The target was an L-asparaginase from Prolixibacteraceae.

Target sequence: MRRTFVLSVILSLFFINGFAQEKITKSEKEHILSLLDKQAEAWNEGNLEKFMETYWKSDKLVFMGSRGPTYGWQATLDSYKKGYPDKTAMGHLKFKILDLNKIDTNTVFLIGRYELTREIGDLAGHFTLVIQMIDGEWVIISDHSSGES

Starting antibody Fv, with heavy chain (HC) and light chain (LC) each numbered sequentially: VH: EVQLQESGPSLVKPSQTLSLTCSVTGDSVTSDRWSWIRKFPGNKLEYMGYINYFGSTKYHPSLKSRISITRDTSKNQYYLQLNSVTTEDTATYYCASFFDDVWGAGTTVTVSS VL: DIVLTQSPATLSVTPGDSVSLSCRASQSVKDHLHWYQQKSHESPRLLIKYAKRLESGIPSRFSGSGSGTDFTLSINSVETEDFGMYFCQQVKGGLSTFGGGTKLEIK

Co-folded model of the target and the binder:
Amino acid sequence: MRRTFVLSVILSLFFINGFAQEKITKSEKEHILSLLDKQAEAWNEGNLEKFMETYWKSDKLVFMGSRGPTYGWQATLDSYKKGYPDKTAMGHLKFKILDLNKIDTNTVFLIGRYELTREIGDLAGHFTLVIQMIDGEWVIISDHSSGES
Amino acid sequence: EVQLQESGPSLVKPSQTLSLTCSVTGDSVTSDRWSWIRKFPGNKLEYMGYINYFGSTKYHPSLKSRISITRDTSKNQYYLQLNSVTTEDTATYYCASFFDDVWGAGTTVTVSS
Amino acid sequence: DIVLTQSPATLSVTPGDSVSLSCRASQSVKDHLHWYQQKSHESPRLLIKYAKRLESGIPSRFSGSGSGTDFTLSINSVETEDFGMYFCQQVKGGLSTFGGGTKLEIK
């Protein structure tokens, strides 16, 4: 009889704690914004290697574009070099953030919109990022980008 | 399409606080970097500062001691406060979006006794 | 701060003339330079972004050129609706700076 009462109280406290979702801290938001600012700055300098520093240096990195998935950091860089061989093709990148949610302690999900201003024709579209704390750094582990028709 | 509309007083006395509102439609005040820019008599433009996606701000160094930019996400508005104004703060004040490069029509504020 | 110097301060022309407006930066802004038009009682209107890219809806008589420190806005065959103020803006840094403007007025 007495043991059942104690178990019920512990279960109630556990449920209350389980409903508390972790919120992105102010510091985490600033770090994620800094990551995206670094991306845009590197792109706008024409520096794809620096741009790729924001991505997880792993064979497990996923980049999804209109042609399907590219796996791995080097393959993604090589794909960018092929698709954007010079500054004219890269153009000028701007983005806005449409949504940012913390999935767990070390993982955030971001939805954004991009525009590329290019002399050879503008591009625009949307993207999702999974950004994870790995080895003390927030890095992009998955990037799914789409273009507007 | 994003639209911005400035509102607030047209006359403020020296030493008071200037308070302006920017109402944003067609976009969320949390989705972009939102700026305040002013144009002085004589057509000189000054970029005063901005509020970004997450509510962090950056201000012109000459204004840092007097300026505050804030927002209200529920009203989809952002605000300018400029403390301790002088006649040299007389200007037309604009709000602007970074992503779209769109400006409001501006609101003229005169600082005078 | 990056200082932008626009010249001339005023340019008086007859409709049909072709004109060039100058903007010079105190240090390189690469191609991070925008041009705006502002008519009386209107909001500034973006004409040219990134030195050379004509904004959608802007007439093709407007063009931009230059990079680094020296930039030019050209208007081929000025029309009566083109009279007003023209500003350059650098967008290389976190906080922009603007030129002092060129007033384009009817002769």

All structures and effects on binding described here were predicted by computation rather than measured.

## Candidate 1: LC 32

The first change was H to S at LC position 32, in CDR-L1, where histidine only grazed target H92. The predicted effect was positive, and this candidate became the parent sequence. Serine also only grazed H92, while contacts shifted around HC S31, Y53 and F54. The local contacts did not explain the gain.

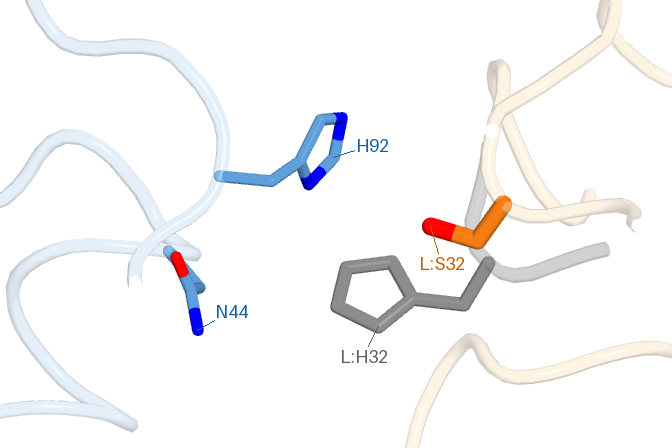
H to S at LC position 32 near target N44 and H92, with the old side chain gray, the new one orange and target residues blue. Dashes in these pictures mark polar contacts in a single prediction; the text goes by what most predictions agree on, which may be fewer bonds.

## Candidate 2: LC 53 and 55

Two CDR-L2 changes followed, R to I at LC position 53 and E to D at LC position 55. The arginine had rested on target T117 and formed a salt bridge with D122; the glutamate had no stable contact. The pair came out ahead in the prediction and was carried forward. Isoleucine lay against target T117, R118 and E119, while aspartate stayed out of contact. Broader packing may have outweighed the lost salt bridge, although neither change was tested alone.

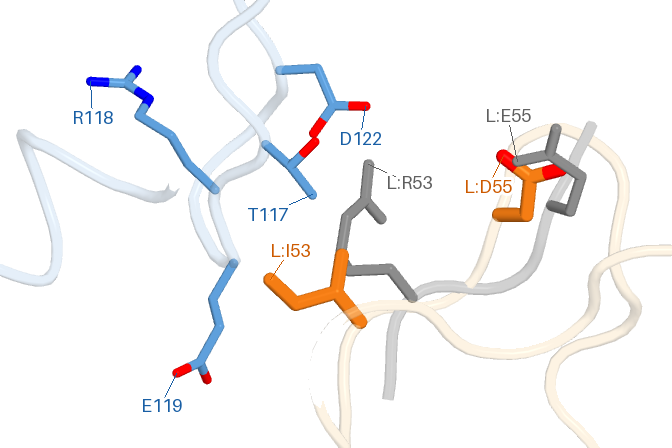
R to I at LC position 53 and E to D at LC position 55, with target T117, R118, E119 and D122.

## Candidate 3: HC 56 and LC 31

S to F at HC position 56, in CDR-H2, was combined with D to T at LC position 31. The old residues had hydrogen-bonded to target E30 and H92, respectively. These changes were predicted to be harmless but no improvement, so the parent sequence stood. Phenylalanine covered helical target residues K26, K29, E30 and L33, and threonine kept the bond to H92. The added packing may have been offset by the loss of hydrogen bonds from HC 56 to target E30 and from HC Y53 to the target F95 backbone.

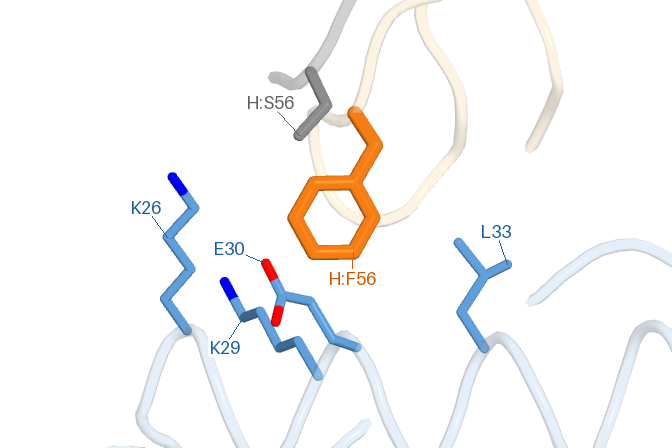
S to F at HC position 56, with target K26, K29, E30 and L33.

## Candidate 4: LC 96

S to H at LC position 96 replaced a CDR-L3 residue with no lasting target contact. The change was predicted to be very harmful and was dropped. Histidine made no stable contact either, leaving the loss unexplained.

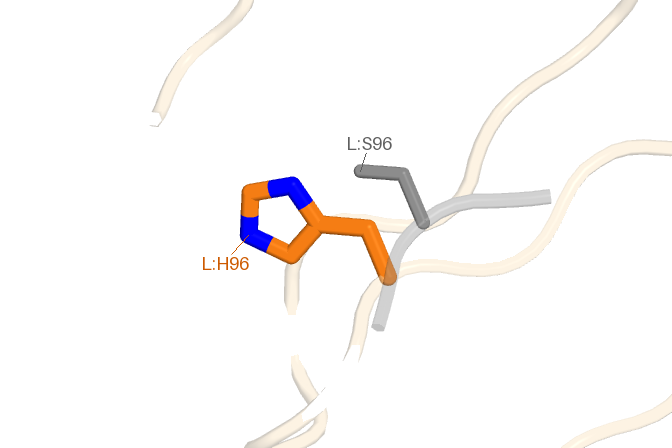
S to H at LC position 96, with no target residue near enough to draw.

## Candidate 5: HC 31, HC 53 and LC 52

This candidate combined S to F at HC position 31, Y to F at HC position 53 and K to L at LC position 52. The serine had brushed target K96, I97 and L98. The tyrosine had contacted target L33, K96 and I97 and hydrogen-bonded to the F95 backbone, and the lysine had paired with target E119. The prediction put the candidate far behind, and it was discarded. No reliable complex was modelled. Crowding at the target strand or the loss of polar bonds could have been responsible.

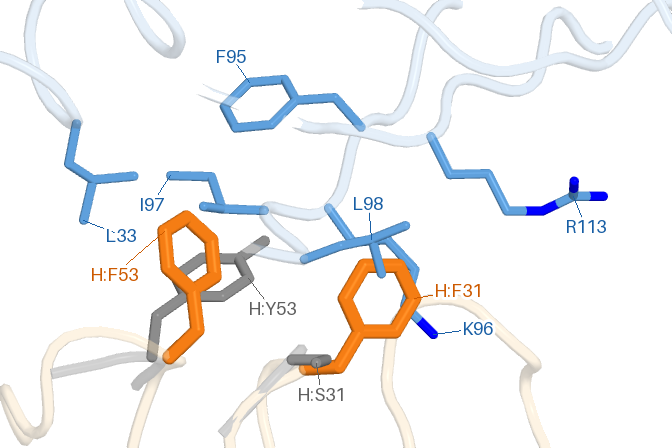
Y to F at HC position 53 and S to F at HC position 31, overlaid on the parent pose with target L33, F95 to L98 and R113.

## Candidate 6: HC 56, LC 94 and LC 96

S to F at HC position 56 and S to H at LC position 96 were joined by G to K at LC position 94. Of the old residues, only HC S56 had a stable contact, its hydrogen bond to target E30. The combination was predicted to be advantageous and became the parent sequence.

LC K94 formed a salt bridge from CDR-L3 to D37 on the target helix. HC F56 covered target K26, K29, E30 and L33, and HC F54 gained I32 and L36. The new charge pair was a plausible contributor, though it was not isolated. LC H96 still had no stable target contact, and its earlier penalty evidently depended on context or was outweighed.

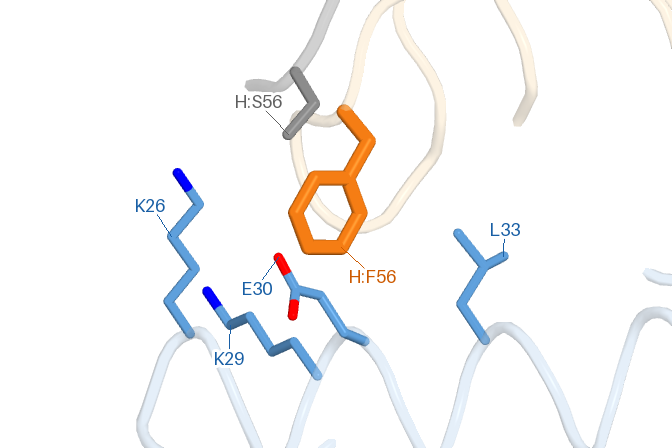
S to F at HC position 56, beside target K26, K29, E30 and L33.

## Candidate 7: HC 56 and LC 31

F to Y at HC position 56 accompanied D to T at LC position 31. The phenylalanine had covered target K26, K29, E30 and L33, and the aspartate had bonded to H92. The predicted effect was negative, and neither change was kept. Tyrosine hydrogen-bonded to the target K26 backbone and threonine retained H92, but HC F54 lost target L36. The hydroxyl may have disturbed neighboring packing, although the threonine could also have contributed.

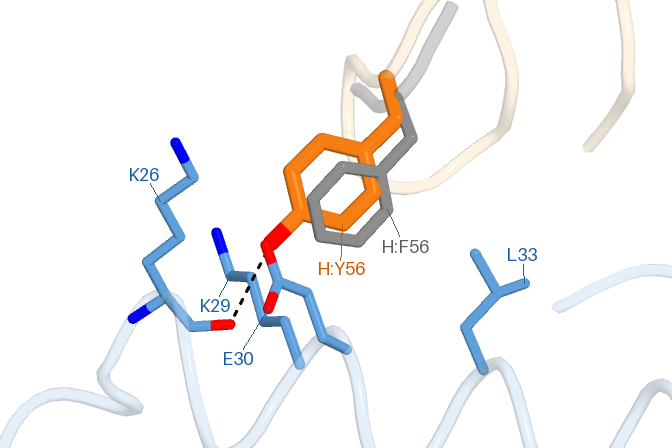
F to Y at HC position 56, with target K26, K29, E30 and L33.

## Candidate 8: HC 56 and LC 53

F to S at HC position 56 replaced the ring on the target helix, and I to V at LC position 53 shortened the residue against target T117, R118 and E119. Both were predicted to be tolerated together, without displacing the parent sequence. Valine kept the same partners. Serine and HC N52 hydrogen-bonded to target E30, and HC R33 paired with D37, so polar contacts may have compensated for the ring.

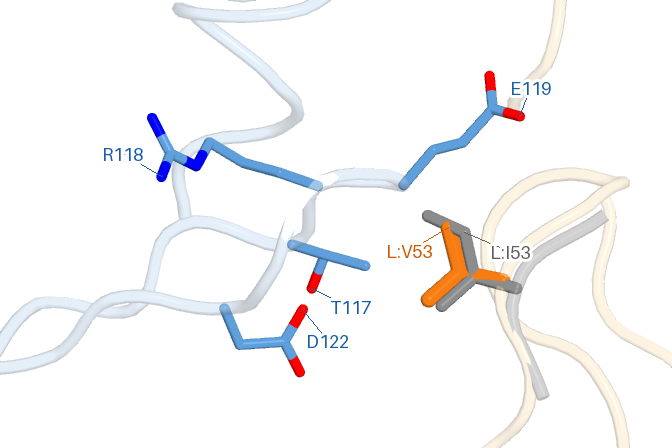
I to V at LC position 53, with target T117, R118, E119 and D122.

## Candidate 9: HC 99, LC 53 and LC 94

The changes were F to Q at HC position 99, I to H at LC position 53 and K to R at LC position 94. The CDR-H3 phenylalanine had spanned target K94 to K96 and R113 to E115, also forming a backbone hydrogen bond with K94. The isoleucine had covered target T117 to E119, and the lysine had paired with D37. This candidate fell far behind in the prediction and was set aside. Arginine preserved the salt bridge, but glutamine reached only target K94 and histidine only T117. Reduced packing across the strands was the likeliest cause.

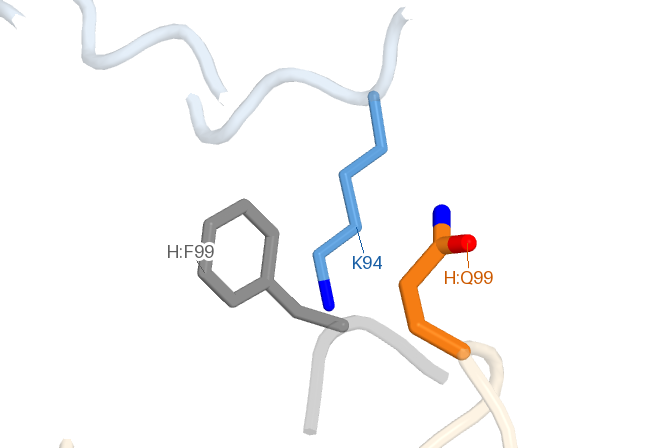
F to Q at HC position 99 beside target K94, with the old binder overlaid on the new pose.

## Candidate 10: HC 27 and 54

D to N at HC position 27 was paired with F to W at HC position 54. The aspartate had formed a salt bridge with target K96, while the phenylalanine had nestled among target K29, I32, L33, L36 and L100. The predicted effect was strongly negative, and the parent sequence remained. The pose shifted, with asparagine hardly reaching K96 and tryptophan touching only L33 and S34. Both the missing charge and an oversized ring could have mattered.

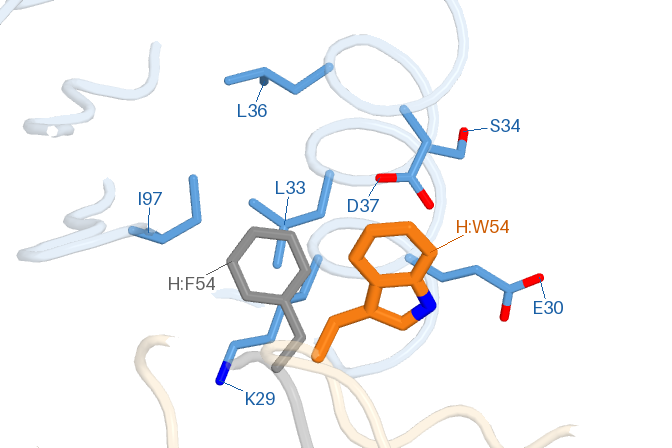
F to W at HC position 54, with target K29, E30, L33, S34, L36, D37 and I97.

## Candidate 11: HC 56, HC 99 and LC 52

F to K at HC position 56, F to W at HC position 99 and K to W at LC position 52 were made together. The old residues had touched the target's helix, strands and loop residue E119, respectively. The set was predicted to be severely damaging and was not retained. No dependable pose emerged. Tryptophan may have been too bulky for the HC 99 site, but the individual effects could not be separated.

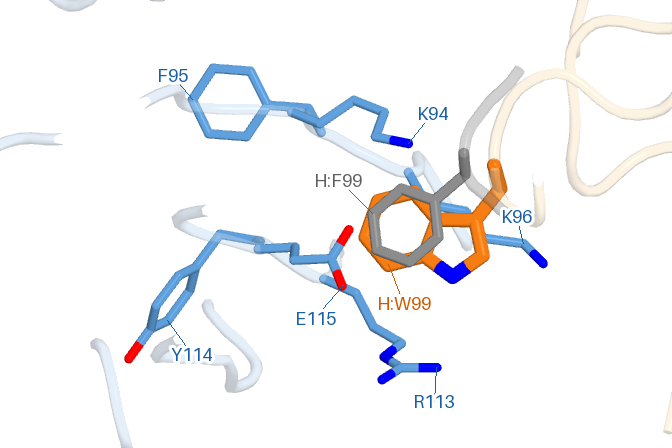
F to W at HC position 99, with target K94 to K96 and R113 to E115.

## Candidate 12: HC 27

D to L at HC position 27 replaced the CDR-H1 residue salt-bridged to target K96. This single change came out far behind in the prediction and was dropped. Leucine still lay against K96 but could not complement its charge. Together with the asparagine candidate, this suggested that the position needed a carboxylate.

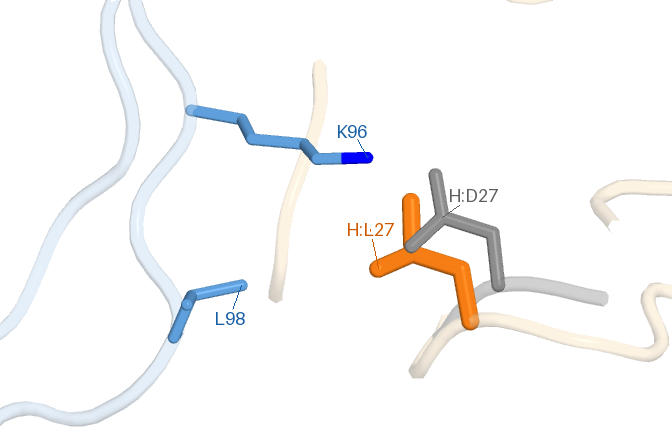
D to L at HC position 27, with target K96 and L98.

## Candidate 13: HC 99 and LC 49

F to L at HC position 99 was combined with K to R at LC framework position 49. The phenylalanine had spanned the target strands, and the lysine had touched target T117 and paired with D122. The pair was predicted to be highly damaging, leaving the parent sequence in place. The complex could not be modelled with confidence. Leucine may have lacked the ring's broad, flat surface, or arginine may have fitted poorly despite conserving the charge.

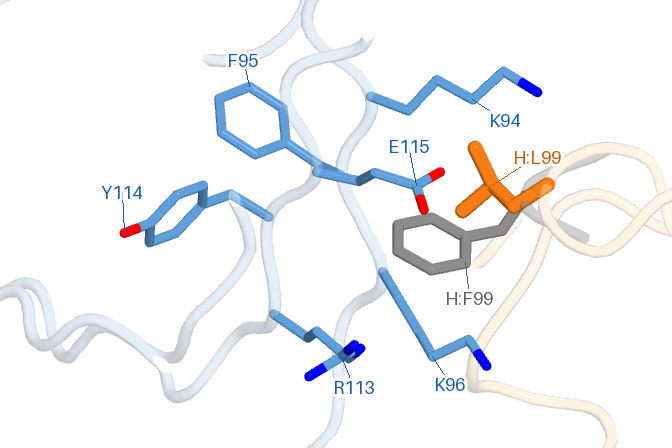
F to L at HC position 99, overlaid on the parent pose with target K94 to K96 and R113 to E115.

## Candidate 14: HC 53, LC 49 and LC 50

Y to F at HC position 53 came with K to R at LC position 49 and Y to K at LC position 50. The old residues had contacted target L33 and I97, T117 and D122, and H92 and T117, respectively. The prediction placed this candidate far behind, and it was discarded. With no trustworthy pose, the cause remained uncertain, though losing the LC 50 ring was one possibility.

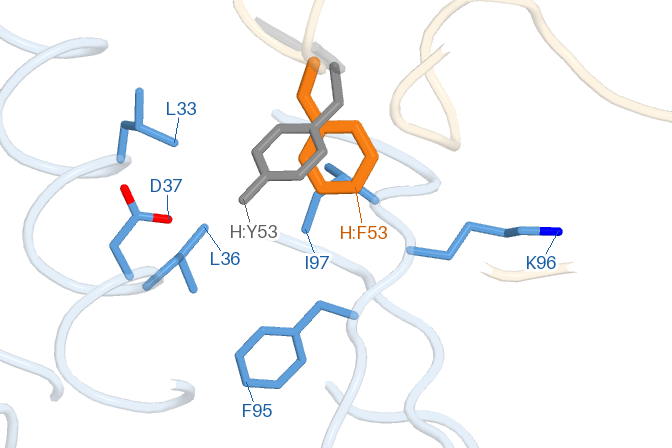
Y to F at HC position 53, overlaid on the parent pose with target L33, L36, D37 and F95 to I97.

## Candidate 15: LC 50

Y to A at LC position 50 truncated the CDR-L2 residue lying on target H92 and T117. Alone, it was predicted to be very harmful and was not kept. Alanine lost T117 and scarcely reached H92, while HC F54 lost target I32 and L36. The tyrosine therefore seemed to supply local packing and help position the whole antibody.

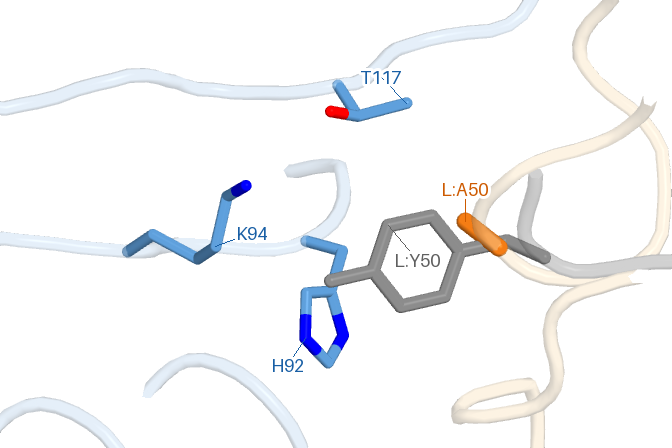
Y to A at LC position 50, with target H92, K94 and T117.

## Candidate 16: HC 56 and 98

F to S at HC position 56 was paired with F to Y at HC position 98. The first ring had covered the target helix; the second residue had touched target K94 and bonded to it through its own backbone. The predicted effect was about neutral, and the parent sequence stood. Tyrosine made no stable contact, while serine regained target E30 and HC R33 paired with D37. Neither phenylalanine appeared indispensable.

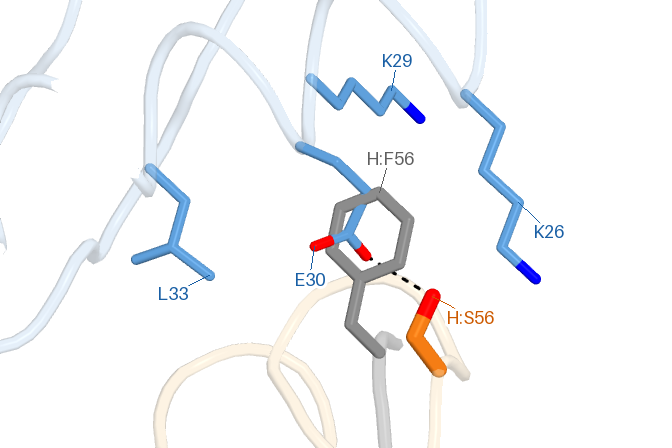
F to S at HC position 56, with target K26, K29, E30 and L33.

## Candidate 17: HC 27, 31 and 100

D to W at HC position 27, S to E at HC position 31 and D to Q at HC position 100 were combined. Both aspartates had paired with target K96, while the serine had touched K96 and formed a backbone hydrogen bond with I97. The predicted effect was strongly negative, and the changes were dropped. No reliable pose was obtained, plausibly because K96 lost both acidic partners.

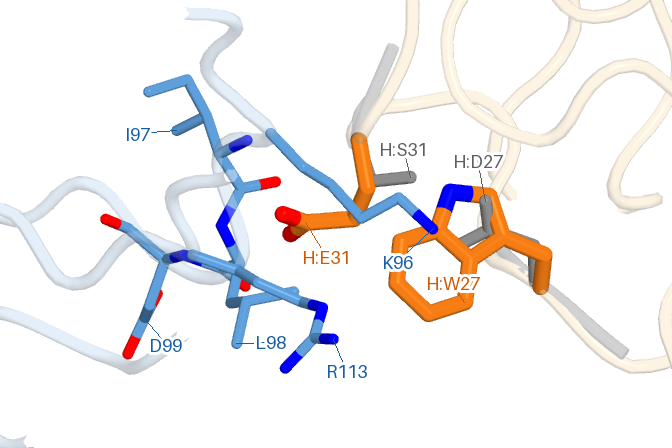
S to E at HC position 31 and D to W at HC position 27, overlaid on the parent pose with target K96 to D99 and R113.

## Preferences of the target

Candidate 6 was the best overall, far ahead of the start in the prediction and with a confidently modelled interface. It carried S to F at HC position 56 and, in the LC, H to S at 32, R to I at 53, E to D at 55, G to K at 94 and S to H at 96.

Final sequence: VH: EVQLQESGPSLVKPSQTLSLTCSVTGDSVTSDRWSWIRKFPGNKLEYMGYINYFGFTKYHPSLKSRISITRDTSKNQYYLQLNSVTTEDTATYYCASFFDDVWGAGTTVTVSS VL: DIVLTQSPATLSVTPGDSVSLSCRASQSVKDSLHWYQQKSHESPRLLIKYAKILDSGIPSRFSGSGSGTDFTLSINSVETEDFGMYFCQQVKGKLHTFGGGTKLEIK

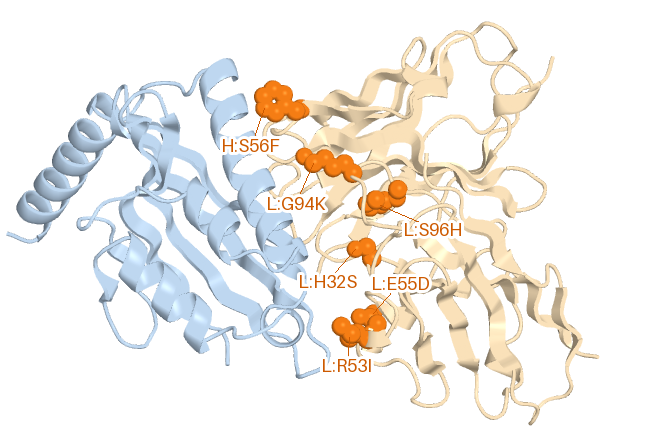
The final complex, with the target pale blue, the binder pale orange and side chains differing from the start as orange spheres.

The predictions favored complementary charges around an aromatic core. Aspartates at HC 27 and 100 met target K96, HC D101 met target K94, and lysines at LC 94 and 49 met target D37 and D122. HC F99 covered the target strands, HC Y53 and F54 the hydrophobic patch around target L33, and LC Y50 target H92 and T117. A branched aliphatic residue suited LC 53, while HC 56 accepted phenylalanine or serine.

The clearest changes to avoid, each tested alone, were replacing the acid at HC 27 with leucine and removing the ring at LC 50. Histidine at LC 96 was also unfavorable without its accompanying changes. Every candidate that replaced HC F99, Y53, F54 or S31 fell far behind, so the predictions favored keeping those residues, although that evidence came only from combined changes.